# Side-chain replacements in a minibinder against a Thermoproteus DUF2250 protein

The target is a DUF2250 domain-containing protein from Thermoproteus. Its site is formed largely by loops and adjoining helices, and presents aromatic and aliphatic side chains among several basic ones.

Target sequence: MKDVLRKKLYIDILFHLKRAYIDYGKSIAKNLRVDLSEVIDALERLEELGLIERVGGHTLKRSKARFKLSNEVRKHHIYYKLSRAGELLLREVAREGPRAYLDVLSEEEKRALVDICRGHRVQHRAFIEMGLTDRNGGLTELGAKVASLLCPTCKLKLDTR

Starting sequence of the helical, 80-residue minibinder: MSERDRREMIRAALRILPIAIKHGNKTLAEYIVSALGKLRRGLELGSGGVEYVADVYEYLYDKLSPEEREAFETLIRLGS

In silico complex, binder last:
């Protein structure tokens, strides 16, 4: 389901797992430079959506000292990988690029994005969450690419910056 | 990472693959195939995946021969 495009963090986690194959929450948070609590919430939601799945982790008991590979006791991690549905979704998103956003934006949101490109400074929470604008309502590189698919004048403004 | 280290990691991964199959650990087998692809292209392994291998190693430790243990330890050491 392309609705995950509505939250940049979700798509960032999915692409990270495509590259890493297996990872866990704290490592994902470090790699994406996002707060751990936000990553944990996103992982739970992505699992609910069937786009990622837990892999059979083997619990390491802290009191087991028979064979340590390092000086530190290894912690229990919940490992994730992409599900088949997650793999297929990312393949489609990668193929479509910025055009994928046209399928998840409402007609009202499309109009608002064009208005922003035309210089009407509007802070829109959904665009911030999707990564189409920054917190001040300025178009990101991605947002500008999506807006240029909707309006030729948006492309001209990007070229002068 | 040196080319020698990369070759040693590939050898270790190739020895781990049948171990994963023998113990029915499909996820480890799939990870190892992915890791081999990265190593052959000169890419580094991510720390999360190497930590997963280390966790499986500790789980299986008592069931592994010394030679099998060496393969795990080589991959973990050089991939860390």
């Amino acid at each position: 389901m392309k609705d995950v495009l509505r939250k940049k963090l979700y798509i960032d986690i999915l692409f990270h797992l495509k590259r890493a194959y297996i990872d866990y929450g704290k490592s994902i948070a470090k790699n994406l430079r996002v707060d751990l609590s936000e990553v944990i919430d996103a992982l739970e939601r992505l699992e609910e959506l069937g786009l990622i799945e837990r892999v059979g982790g083997h619990t390491l008991k802290r009191s087991k000292a028979r064979f340590k590979l390092s000086n530190e006791v290894r912690k229990h991690h919940i490992y994730y990988k992409l599900s088949r549905a997650g793999e297929l979704l990312l393949r489609e998103v990668a193929r479509e690029g910025p055009r994928a956003y046209l399928d998840v934006l409402s007609e009202e949101e499309k109009r608002a994005l064009v208005d922003i490109c035309r210089g009407h400074r509007v802070q829109h929470r959904a665009f911030i969450e999707m990564g189409l604008t920054d917190r001040n309502g300025g178009l990101t590189e991605l947002g500008a690419k999506v807006a240029s698919l909707l309006c030729p004048t948006c492309k001209l403004k990007l070229d002068t910056r | 990472m040196s080319e020698r280290d990369r070759r040693e990691m590939i050898r270790a991964a190739l020895r781990i693959l049948p171990i994963a199959i023998k113990h029915g650990n499909k996820t480890l087998a799939e990870y190892i195939v992915s890791a081999l692809g990265k190593l052959r292209r000169g890419l580094e392994l991510g720390s999360g995946g190497v930590e997963y291998v280390a966790d499986v190693y500790e789980y299986l430790y008592d069931k592994l021969s010394p030679e099998e243990r060496e393969a795990f330890e080589t991959l973990i050491r050089l991939g860390s």

All structures and changes in binding described here come from computational prediction, with no laboratory measurement. Each step makes one or more replacements in the running best, initially the starting design, and is compared with it.

## Helix 3 against the target's loops

Step 1 changes binder Asp55 to Ser, and the modelled interaction gets much weaker. Asp55, in helix 3, forms a salt bridge with target Arg74 and both hydrogen-bonds to and rests against target Tyr79. Serine is shorter and uncharged, so it may be unable to keep these contacts, although the variant cannot be placed reliably enough to tell.

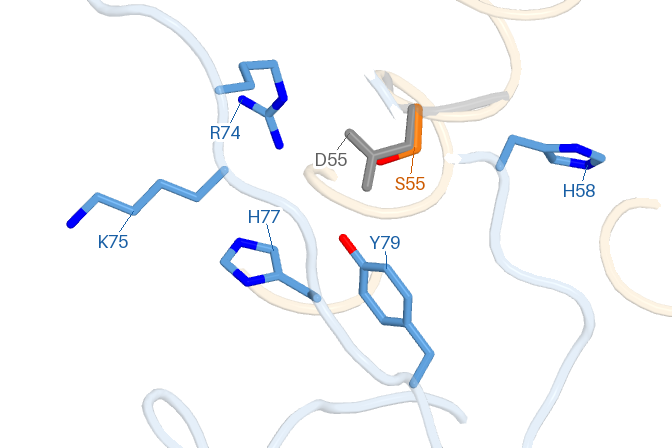
Asp55 to Ser, overlaid on the earlier pose, with the old side chain in gray, the new one in orange and target residues, including Arg74 and Tyr79, in blue. In every panel, a dashed line is a polar contact in that particular model; the discussion ignores those that don't recur across predictions.

Step 2 combines Gly48 to Glu with Val56 to Tyr and greatly weakens the predicted interaction. In the running best, binder Gly48 grazes target Ile22, Asp23, Tyr24, Ser27 and Tyr79, while binder Val56 lies against target His58. The variant has no dependable binding geometry. Either larger side chain could crowd the interface, but their effects cannot be separated.

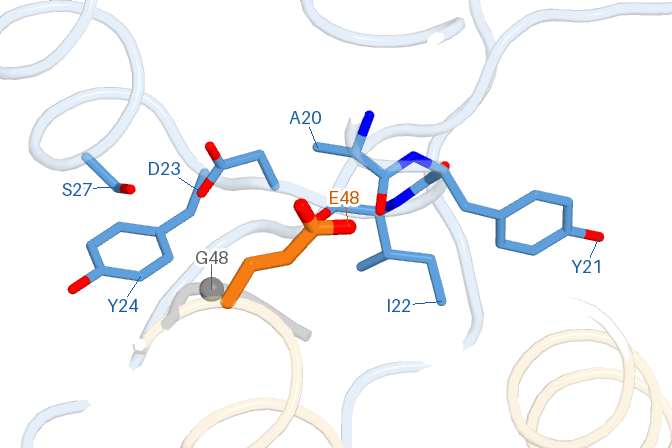
Gly48 to Glu, overlaid on the earlier pose, with target Ile22, Asp23, Tyr24 and Ser27.

With binder Asp55 to Asn in step 3, the modelled interaction becomes far weaker. Asparagine is close to aspartate in size and can hydrogen-bond, but it cannot form the salt bridge to target Arg74. This suggests that the charge matters in the starting design, though the new contacts are too uncertain to confirm it.

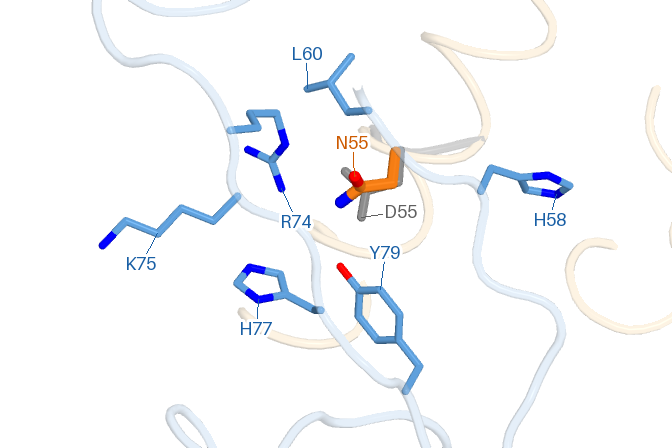
Asp55 to Asn, superimposed on the earlier pose, near target Arg74, His77 and Tyr79.

Step 4, binder Tyr52 to Leu, sharply weakens the computed interaction. The tyrosine sits against target Ile22 and Tyr79, and with leucine the binder's placement becomes uncertain. Leucine is hydrophobic but lacks the broad, flat ring that presumably spans these two residues.

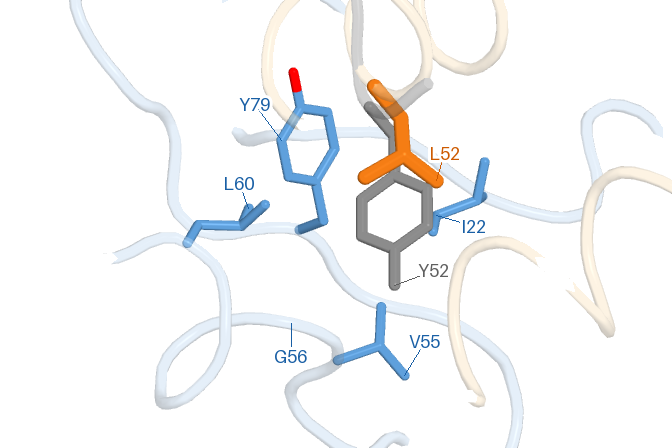
Tyr52 to Leu, with target Ile22, Val55 and Tyr79.

Binder Tyr52 to Asn, in step 5, also gives a much weaker modelled interaction. No reliable arrangement emerges, and a small amide seems a poor partner for target Ile22 and Tyr79. Together, the leucine and asparagine results suggest that neither hydrophobicity nor hydrogen bonding alone substitutes for tyrosine's size and shape.

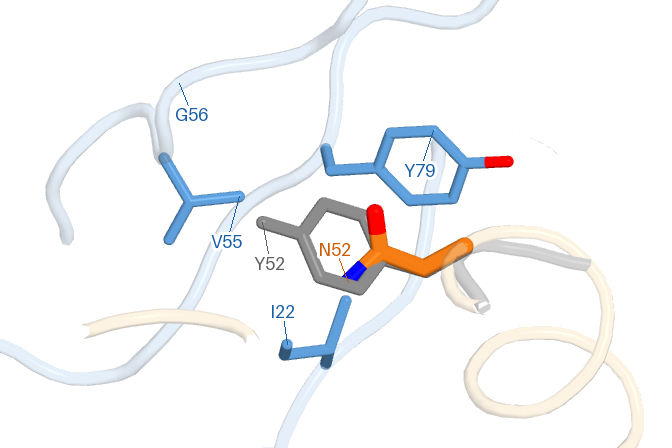
Tyr52 to Asn, overlaid on the earlier pose, with target Ile22 and Tyr79.

Step 6 changes binder Asp55 to Arg, and the predicted interaction is far weaker. The complex is again poorly defined. A long, positive side chain in place of the partner of target Arg74 could add repulsion and crowding, although serine and asparagine fare badly without either. The starting design remains the running best.

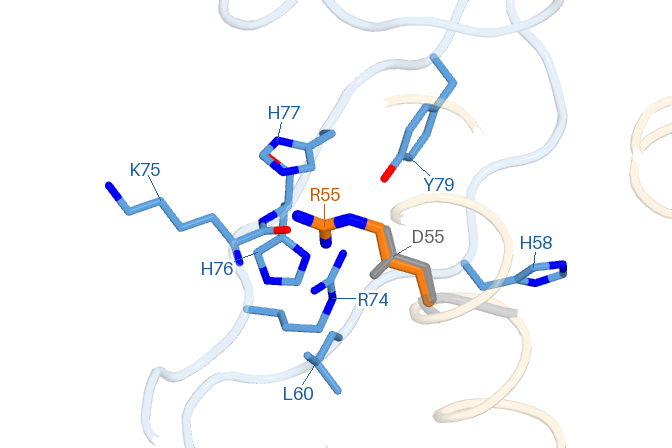
Asp55 to Arg, superimposed on the earlier pose, beside target Arg74, Lys75 and Tyr79.

Step 7 changes binder Glu51 to Asp, and the modelled interaction gets stronger. Glu51 hydrogen-bonds to target Tyr24 and His77, lies against Tyr24, and meets target Arg74 through a salt bridge and a backbone hydrogen bond. Asp51 keeps the Tyr24 contacts and the salt bridge, loses the His77 bond, presses against Arg74 and makes its backbone hydrogen bond with target Tyr79 instead. Elsewhere, binder Glu30 gains a salt bridge to target Lys81. The shorter acid may let helix 3 sit more snugly, and it is carried forward.

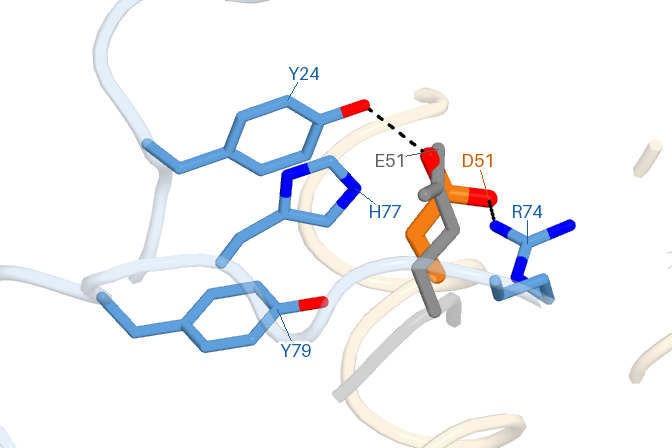
Glu51 to Asp, with target Tyr24, Arg74, His77 and Tyr79.

## The loop before helix 3

In step 8, binder Gly46 to Tyr strengthens the predicted interaction. The glycine has no persistent contact with the target, whereas the tyrosine lies against target His16, Arg19, Ala20 and Asn31 and hydrogen-bonds to Arg19. A ring bearing a hydroxyl plausibly suits this partly polar helical surface, covering it while offering a polar partner. Tyr46 joins the running best.

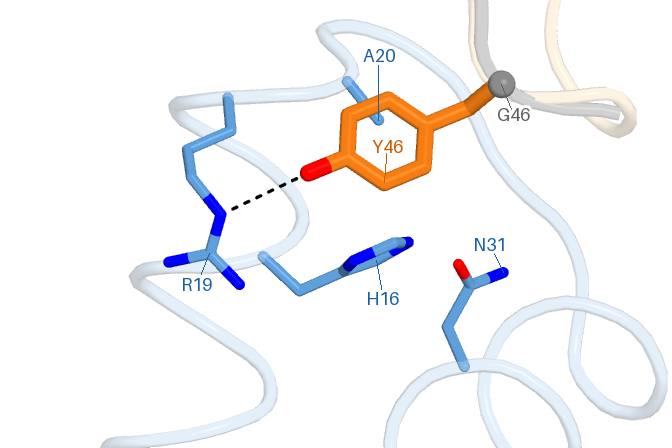
Gly46 to Tyr, with target His16, Arg19, Ala20 and Asn31.

## Helices 2 to 4 and the flanks of the site

Step 9, binder Glu73 to Tyr, leaves the modelled interaction much weaker. Glu73, in helix 4, only brushes target Phe67, and the tyrosine finds no lasting partner, although binder Tyr61 gains contact with target Ala65. These small differences do not explain so large a loss.

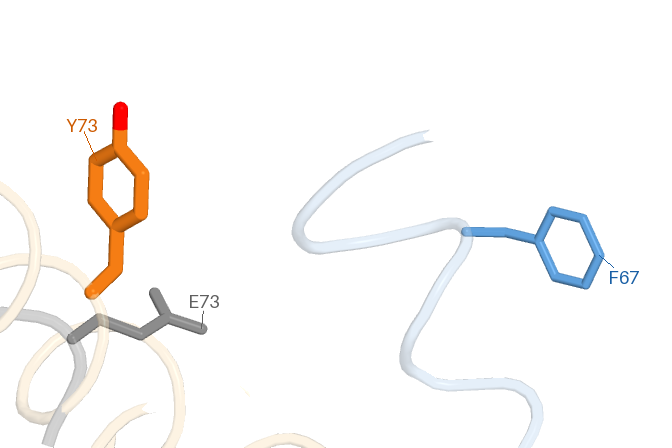
Glu73 to Tyr, with target Phe67.

Step 10 pairs Asp55 to Ala with Tyr61 to Gly, and the computed interaction is about unchanged. Binder Ala55 touches target Lys75 in place of the aspartate's contacts with target Thr59, Arg74 and Tyr79, and binder Tyr52 loses a backbone hydrogen bond to Tyr79. Binder position 61 gives up only a glancing contact with target Arg66.

This tolerance contrasts with the earlier replacements of Asp55 and shows that its charge is not always required. Asp51 and Tyr46 may now hold the binder well enough without it, but alanine's preference for helices or an effect of Gly61 could also contribute. Neither replacement is kept.

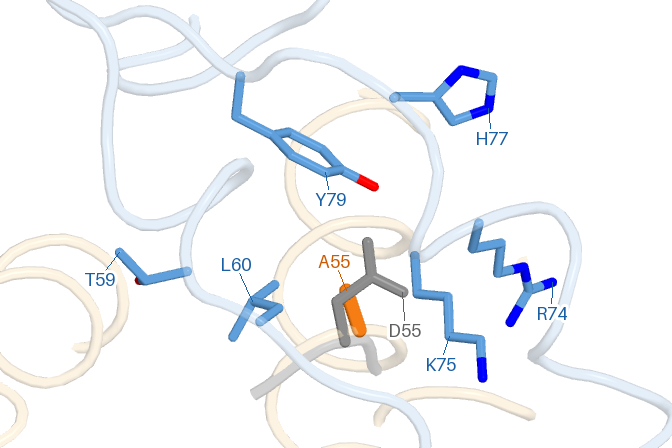
Asp55 to Ala, with target Thr59, Arg74, Lys75 and Tyr79.

Step 11 introduces Lys38 to Arg and Ala54 to Arg, giving a stronger modelled interaction. Binder position 38, in helix 2, skims target Arg19 with either side chain. Binder Ala54 has no regular contact, whereas Arg54 reaches target Leu69 and Arg74. Its long side chain may supply enough packing to offset the nearby positive charge of Arg74, but neither replacement is tested alone. Both are carried forward.

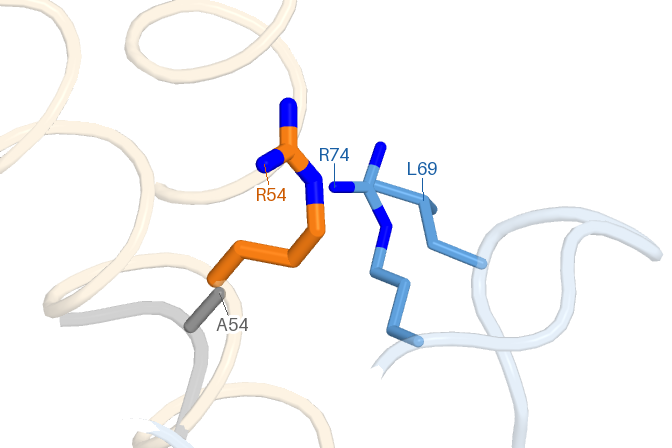
Ala54 to Arg, with target Leu69 and Arg74.

## The two ends of helix 3

After binder Tyr59 to Met in step 12, the predicted interaction stays essentially level. The tyrosine lightly touches target Thr59, Arg62 and Ser63, while the flexible methionine settles against target Thr59 and Leu60. The exchange appears roughly even, and Tyr59 stays.

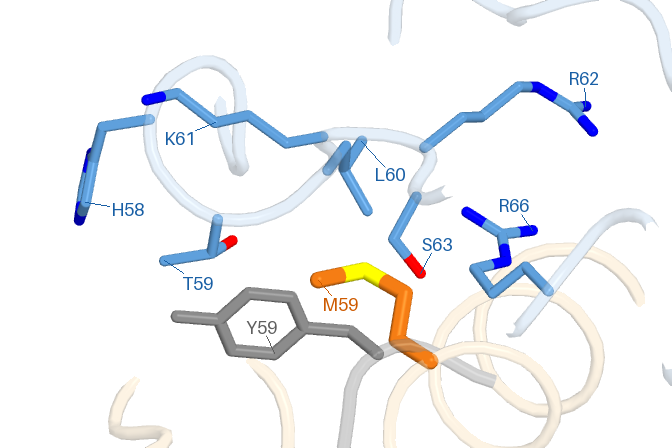
Tyr59 to Met, with target Thr59, Leu60, Arg62 and Ser63.

Step 13 combines Gly49 to Phe with Tyr61 to Trp, and the modelled interaction weakens greatly. Binder Gly49 grazes target Ile22, but Phe49 makes no sustained contact. Binder Trp61 reaches target Phe67, where the tyrosine had no steady partner in the running best.

Elsewhere, binder Tyr46 loses its hydrogen bond to target Arg19, and binder Tyr52 comes away from Ile22. New polar contacts link binder Glu30 to target Lys81, binder Tyr31 to the backbone of Ile22, and binder Ser47 to target Ser27. The pattern suggests an unfavorable shift of the binder, which either replacement could cause.

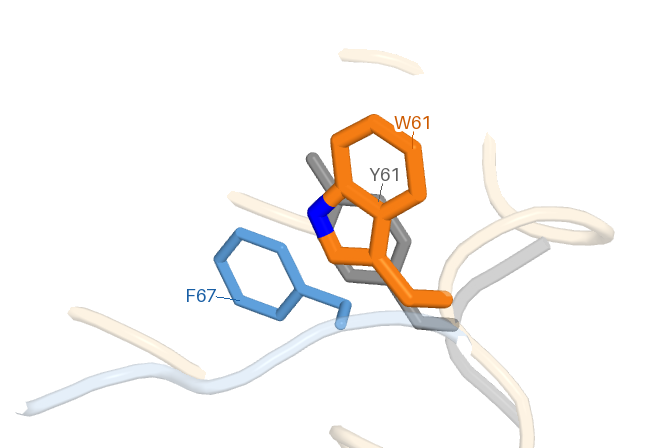
Tyr61 to Trp, with target Phe67.

Binder Ser47 to Asn, in step 14, makes little difference to the computed interaction. The serine has only marginal contact with target Ser27, and the asparagine has none that persists. Neither small polar side chain seems to contribute much, and Ser47 is retained.

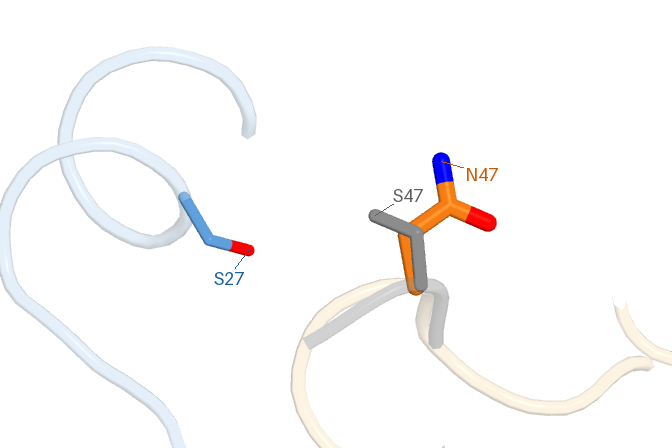
Ser47 to Asn, with target Ser27.

Step 15 changes binder Gly49 to Tyr, and the modelled interaction gets much weaker. A faint contact with target Ile22 gives way to equally faint ones with target Arg19 and Ala20. Binder Tyr46 loses contact with target Asn31, while binder Tyr52 gains target Leu60. Both variants with a ring at position 49 disturb Tyr46, which suggests that bulk here displaces the neighboring loop and that Phe49 could account for the loss in step 13.

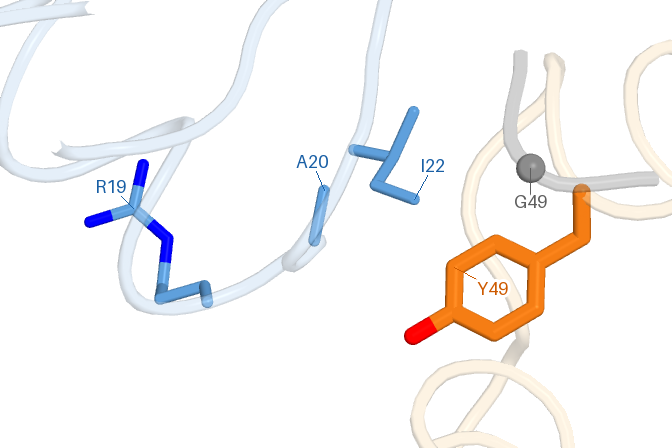
Gly49 to Tyr, with target Arg19, Ala20 and Ile22.

## The interface as a whole

The overall best is the design from step 11, carrying Lys38 to Arg, Gly46 to Tyr, Glu51 to Asp and Ala54 to Arg. Its complex is predicted with confidence, and its modelled interaction is far stronger than that of the starting design.

Final sequence: MSERDRREMIRAALRILPIAIKHGNKTLAEYIVSALGRLRRGLELYSGGVDYVRDVYEYLYDKLSPEEREAFETLIRLGS

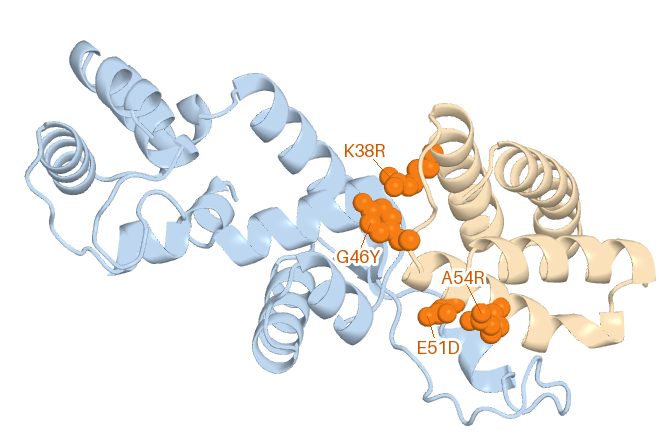
The final complex, with the target in pale blue, the binder in pale orange and side chains that differ from the start as orange spheres.

The predictions favor tyrosine at binder position 52, against target Ile22 and Tyr79, and at position 46, over target His16, Arg19, Ala20 and Asn31. They prefer the shorter acid, aspartate, at binder position 51, hydrogen-bonded to target Tyr24. Aspartate is also the safest choice at position 55, where it bonds to target Tyr79. Binder Arg38 and Arg54 are favored as a pair, with Arg54 lying against target Leu69 and Arg74; in this design neither acid retains its salt bridge to Arg74. Binder helix 2 completes the interface through residues that are never varied: Thr27 meets target Val55, and Glu30, Tyr31 and Ser34 gather around target Tyr21.

The predictions disfavor aromatic bulk at binder position 49, leucine or asparagine at 52, tyrosine at 73, and the combination of Glu48 with Tyr56. Serine, asparagine and arginine at position 55 are also disfavored, at least in the starting design.